Client: The target is a Leptospira type II toxin-antitoxin system RelE/ParE family toxin: MDSYPIRVKSSAESDILDAFSFYENQKTGLGSQYIFEIDKVFSRISKFPKIGKVVYKDFHQILTLKFPFRIFYKVDNHEVHIYAVIHQSREFQKLLRKKI

The starting nanobody, numbered sequentially, is: QVQLVESGGGVVQPGRSLRLSCAASGFTHYLNLMGWYRQAPGKQRELVAYIIISSDAARYADSVKGRFTISRDNSKNTMYLQMNSLKPEDTAVYYCARVFNEKGQYEYWGQGTQVTVSS

In silico complex, binder last:
């Protein structure tokens, strides 16, 4: 088994939907480009789960390229758990203190 | 390629309800985001509601919050839009769309289903 399953936590799903709405309301199709970028990064993490650097306890971080977002995840039990997808200007540690 | 098929449109009086359905297959991405858009004559297509297929996470346009509910049936890969308390301004062609396909292209708009709210 070469790839790790991706599990998206509800907090990360909410992050993704909020950003999608923001971009899609700017221009039809822009939210789709955002989602595609996120999905490509998820695919990379699935294949290379340790590609993101460890930035706080056992959380990994990886950046998106076309959009200014950070993806925070853990690797556990041969799975990848996506906890947050947040704008680069926001502090992940503060968001983590708000129950994930 | 995935095909998206809308159904459930019709002509109704103000205050009545309709439920739209969108059938899709071939989900192969880690995120399967689907939504409803609408276009009234002479206007731009606008986002109405959207949902991540794997969960209950959904969002709505302000103009429909509290009246419309998006949902899904995991066993059928079907998305629904329950439209309650319909108003004349809800008159439009409603389209479902999948946000992206396996090639990274924006997924299909179906042919749409007409919703007309008038007395």
């Amino acid at each position: 088994m070469d790839s790790y399953p991706i599990r998206v936590k509800s907090s990360a799903e909410s992050d993704i939907l909020d950003a999608f709405s923001f971009y899609e309301n700017q221009k039809t199709g822009l939210g789709s480009q955002y989602i595609f970028e996120i999905d490509k990064v998820f695919s990379r993490i699935s294949k290379f789960p340790k590609i993101g650097k460890v930035v706080y306890k056992d959380f990994h971080q990886i950046l998106t390229l076309k959009f200014p977002f950070r993806i925070f995840y853990k690797v556990d039990n041969h799975e990848v758990h996506i906890y947050a997808v947040i704008h680069q200007s926001r502090e992940f540690q503060k968001l983590l203190r708000k129950k994930i | 390629q995935v095909q998206l098929v809308e159904s459930g449109g019709g002509v109704v009086q103000p205050g009545r309800s309709l439920r739209l359905s969108c059938a899709a297959s071939g989900f192969t991405h880690y995120l399967n985001l689907m939504g409803w858009y609408r276009q009234a004559p002479g206007k731009q297509r606008e986002l109405v509601a959207y949902i991540i297929i794997s969960s209950d996470a959904a969002r709505y346009a302000d103009s429909v919050k509290g009246r419309f509910t998006i949902s899904r049936d995991n066993s059928k890969n079907t998305m629904y839009l329950q439209m309650n308390s319909l108003k004349p301004e809800d008159t439009a062609v409603y389209y479902c769309a999948r946000v992206f396909n396996e090639k990274g292209q924006y997924e299909y708009w179906g042919q749409g289903t007409q919703v007309t709210v008038s007395s």

Consultant: All structures and binding outcomes here are predictions, untested by experiment.

Client: If we swap in E107T, does the binder hold onto the target any differently?

Consultant: Yes, it is predicted to hold on better. In CDR3, Glu107 has no steady contact, whereas the shorter threonine hydrogen-bonds to target Ser32, which probably explains the gain. This design becomes the reference, the best so far, on which substitutions are made.

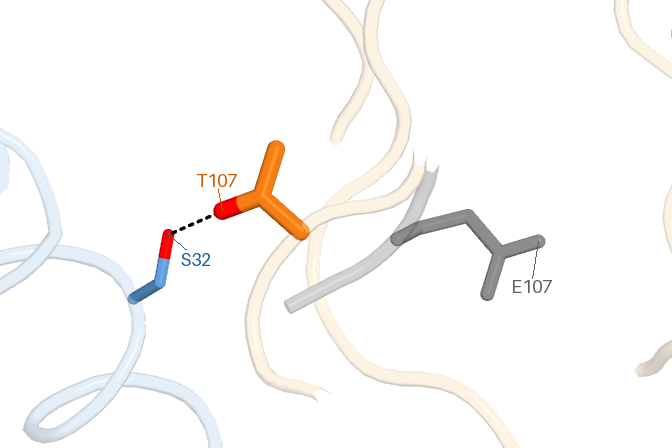
E107T beside target Ser32, with the old side chain gray, the new one orange and target residues blue. In every panel, a dashed line is a polar contact in that particular model; the text counts only contacts that most of the models share.

Client: Is the H29N, Y30A, R59I design predicted to be the better binder?

Consultant: No, predicted comparable. Ala30 gives up tyrosine's packing against target Ile6, Phe42 and Ser43, and Ile59 loses the salt bridge to target Asp18 while reaching Ser21. The contacts don't explain why this costs so little.

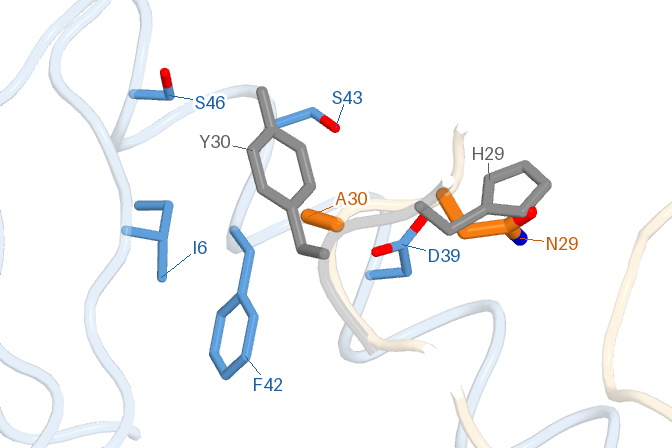
Y30A and H29N near target Ile6, Asp39 and Phe42.

Client: Should Y30E with Y50R be avoided?

Consultant: Yes, predicted binding drops sharply. The binder has no reliable placement. In the reference, Tyr30 lies against target Ile6 and Phe42, and Tyr50 against target Leu17 and Phe20. Charges probably suit these greasy surfaces poorly, though either substitution could be responsible.

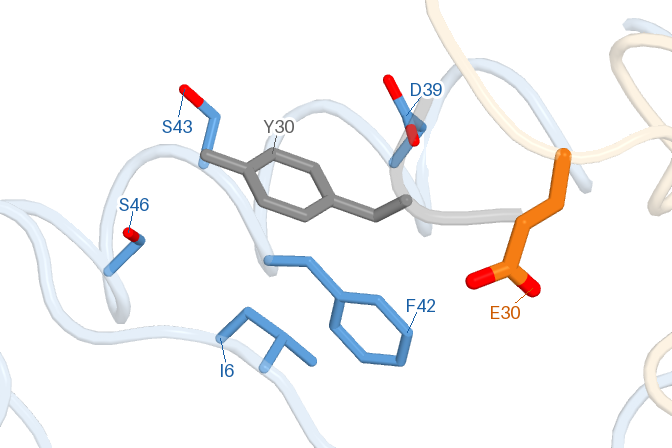
Y30E laid onto the reference pose, near target Ile6, Asp39 and Phe42.

Client: Is the H29G, V99H, Y106L design expected to bind less well than the reference?

Consultant: No, comparable binding is expected. His99 trades packing against target Ile35 for a hydrogen bond to Ser32, and Leu106 keeps tyrosine's partners.

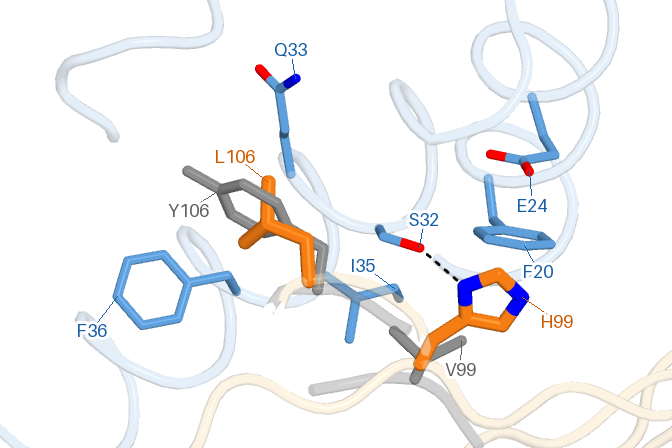
Y106L and V99H near target Phe20, Ser32 and Phe36.

Client: Would Y106L alone make a stronger or weaker candidate?

Consultant: Neither; it is modelled as equivalent. Both side chains rest against target Ser32, Gln33 and Phe36, so the aromatic ring seems dispensable.

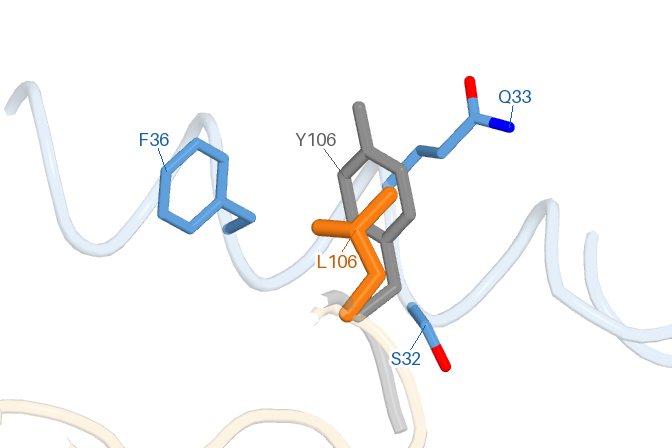
Y106L beside target Ser32, Gln33 and Phe36.

Client: Is binding enhanced by Y30T with Y106L?

Consultant: No, predicted binding is essentially unaltered. Thr30 covers less than tyrosine but retains target Ile6 and a backbone hydrogen bond to target Asp39, which needs no particular side chain. Leu106 only grazes target Ser32.

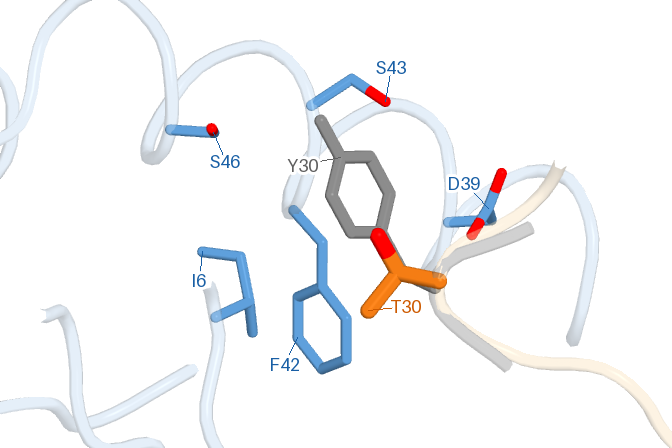
Y30T near target Ile6, Asp39 and Phe42.

Client: If we swap in L33H, does the binder's hold change?

Consultant: Yes, it is predicted to lose much of its hold. Leu33 in CDR1 sits against target Phe20 and Ile35; with histidine, no dependable arrangement emerges. A polar ring probably fits badly against this hydrophobic patch.

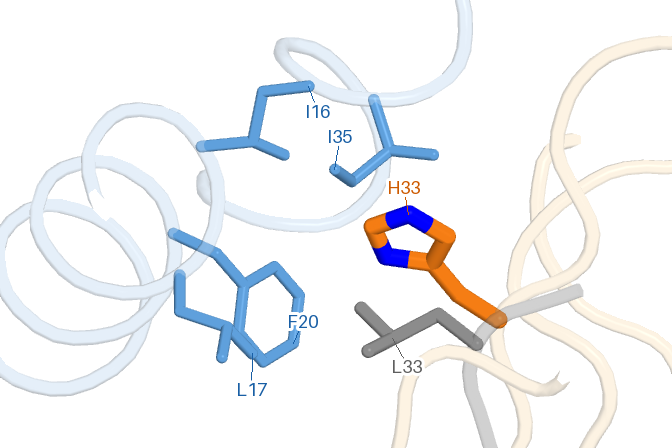
L33H near target Ile16, Leu17, Phe20 and Ile35.

Client: Is Y30L predicted to give the better binder?

Consultant: No, predicted comparable. Leucine keeps only target Ile6 among tyrosine's partners, again suggesting that the broad footprint of binder Tyr30 adds little.

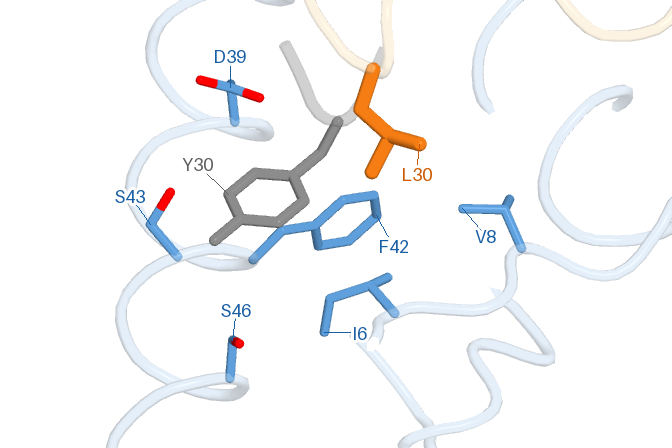
Y30L near target Ile6, Val8 and Phe42.

Client: Should S55G with R59H be avoided?

Consultant: Not necessarily; the prediction is neutral. CDR2 loses hydrogen bonds to target Glu13 and Ser14 and the salt bridge to Asp18. His59 instead hydrogen-bonds to target Ser21, which may partly compensate.

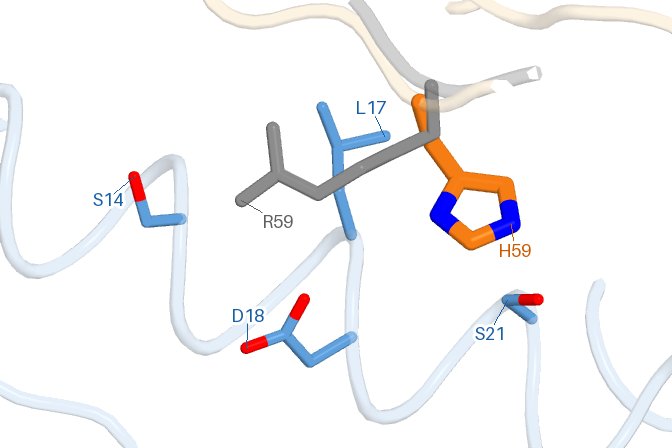
R59H near target Ser14, Leu17, Asp18 and Ser21.

Client: Is weaker binding expected from Y30S, L31I and Y106L?

Consultant: No, similar binding is expected. Ser30 keeps just its backbone bond to target Asp39, and Leu106 just target Ser32. Ile31 exchanges target Ile16 for Ile35 while keeping Ile38 and Phe42, so its surroundings stay hydrophobic.

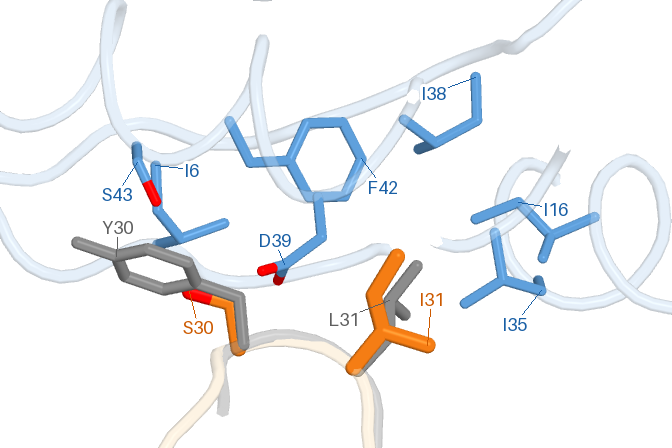
L31I and Y30S near target Ile35, Ile38, Asp39 and Phe42.

Client: Would R59A with V99G be a stronger or weaker candidate?

Consultant: Weaker, by prediction. Ala59 loses its polar links to target Ser14 and Asp18, and Gly99 loses valine's packing against target Phe20, Ser32 and Ile35. Since other replacements of binder Arg59 are tolerated, glycine is the likelier cause, though it is not tested alone.

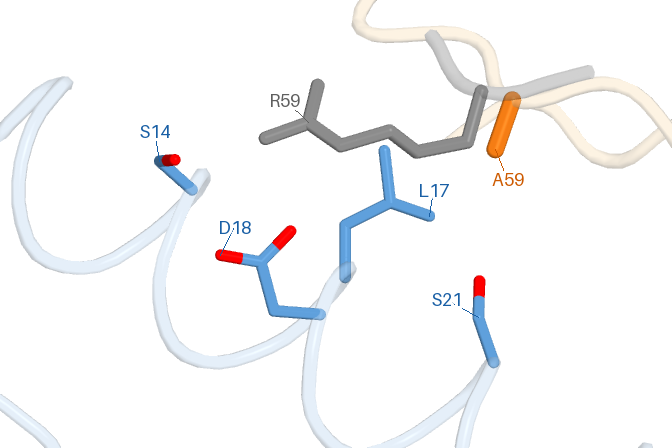
R59A near target Ser14, Leu17 and Asp18.

Client: Is binding enhanced by S55R with T107Q?

Consultant: No, predicted binding is diminished. Arg55 touches target Glu13 without serine's hydrogen bond, and Gln107 loses the bond to target Ser32. That loss fits the earlier benefit of threonine, but arginine may contribute too.

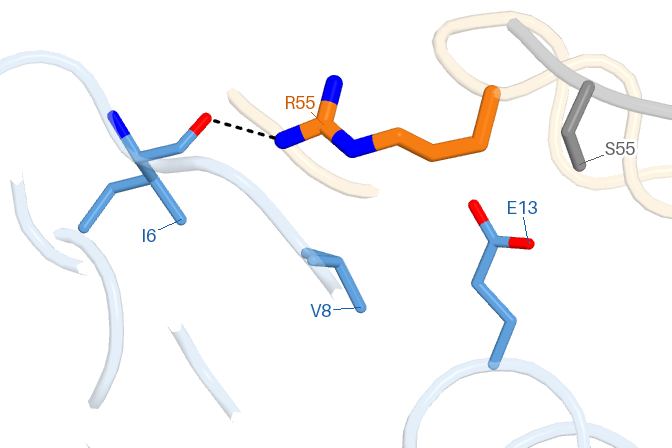
S55R near target Ile6, Val8 and Glu13.

Client: If we swap in I52Y, does the binder hold on any differently?

Consultant: Not really; the prediction is much the same. In CDR2, Tyr52 keeps target Glu13 and trades Leu17 for Ile16, while CDR1 gains some contacts and loses others. The reference still carries only E107T.

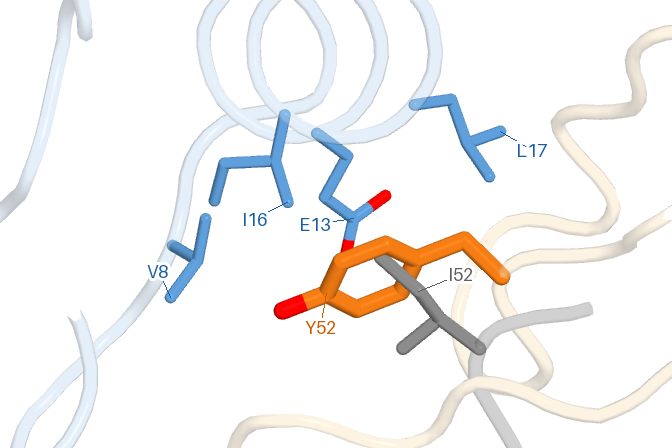
I52Y near target Glu13, Ile16 and Leu17.

Client: Is the L31I, I52L design predicted to be the better binder?

Consultant: Yes, predicted better. Ile31 leaves target Ile16 but adds packing against Ile35 and Asp39, while Leu52 keeps target Glu13 and Leu17. Both substitutions only move a side-chain branch, so a closer fit is plausible, though neither can be credited alone. Both join the reference.

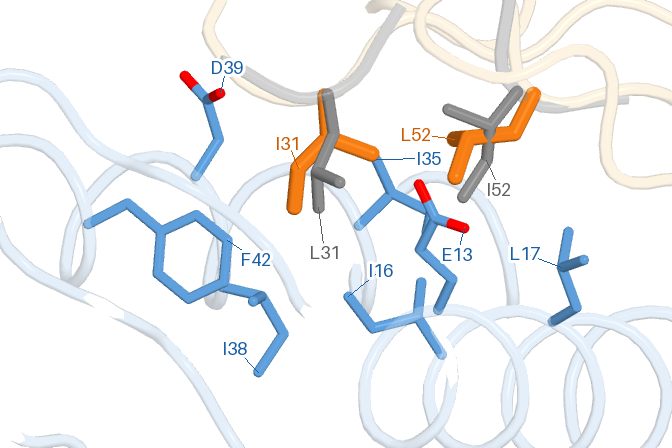
L31I and I52L near target Glu13, Leu17, Ile35 and Phe42.

Client: Should H29G with Y106L be avoided?

Consultant: Not necessarily; it is computed to be neutral. Gly29 loses histidine's hydrogen bond to target Asp39. Leu106 perhaps offsets this by meeting target Ser32, Gln33 and Phe36, whereas this reference's Tyr106 makes no lasting contact.

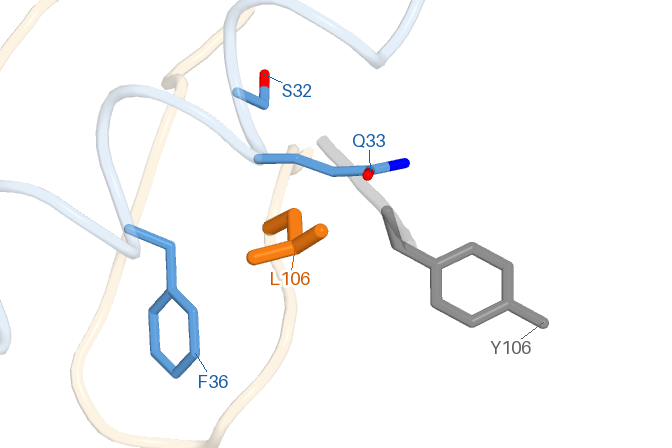
Y106L near target Ser32, Gln33 and Phe36, with the old binder laid onto the new pose.

Client: Is the Y30M design predicted to bind less well than the reference?

Consultant: No, comparable binding is predicted. Flexible, nonpolar methionine loses the hydrogen bond to target Ser46 but still covers Ile6, Phe42 and Ser43. The reference stands.

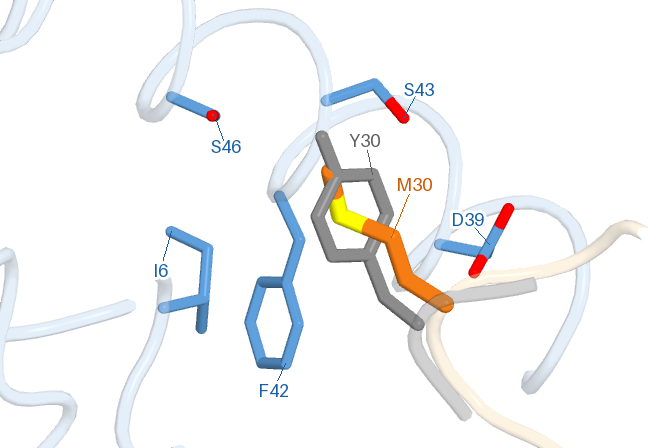
Y30M near target Ile6, Phe42, Ser43 and Ser46.

Client: Would H29G, Y30I and S55Y make a stronger or weaker candidate?

Consultant: Far stronger, the prediction suggests. Where Ser55 hydrogen-bonds to target Glu13, the longer Tyr55 lies against target Glu13 and Val8 and bonds to Val8's backbone. Nearby, binder Leu52 gains target Ile16. Ile30 keeps target Ile6, Phe42 and Ser43, while Gly29 merely brushes target Asp39. Similar changes at 29 and 30 are neutral in other designs, so tyrosine's reach is the likeliest explanation, although no design isolates it. All three are carried forward.

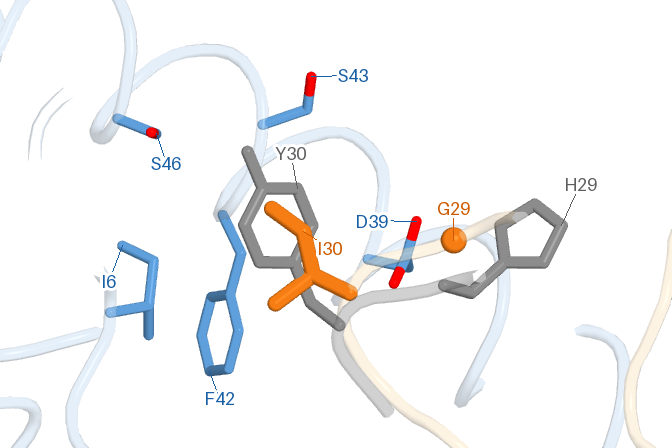
Y30I and H29G near target Ile6, Asp39, Phe42 and Ser43.

Client: Which design is best overall?

Consultant: That one, predicted to bind far better than the start. It carries H29G, Y30I, L31I, I52L, S55Y and E107T: QVQLVESGGGVVQPGRSLRLSCAASGFTGIINLMGWYRQAPGKQRELVAYILISYDAARYADSVKGRFTISRDNSKNTMYLQMNSLKPEDTAVYYCARVFNEKGQYTYWGQGTQVTVSS

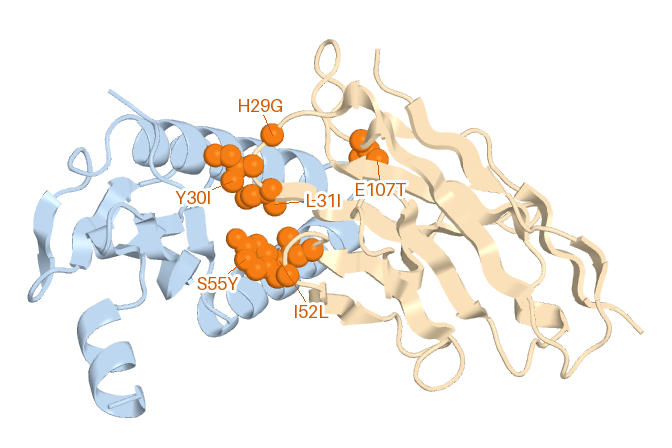
The final complex, target pale blue and binder pale orange, with side chains that differ from the start as orange spheres.

Client: What does this target want from a binder?

Consultant: The predictions favor hydrophobic cover for its helices: binder Ile31 against target Ile35, Ile38 and Phe42, binder Leu33 against target Phe20 and Ile35, and binder Tyr50 and Leu52 around target Leu17. They also favor uncharged hydrogen-bonding side chains of suitable length, with threonine at 107 for target Ser32 and probably tyrosine at 55 for the backbone of target Val8.

Binder positions 29, 30, 59 and 106 tolerate varied side chains, even when contacts disappear. The clearest thing to avoid is histidine at 33. The predictions also disfavor charges at 30 and 50 together and, judging from paired substitutions, removing the side chain at 99 or lengthening the one at 107.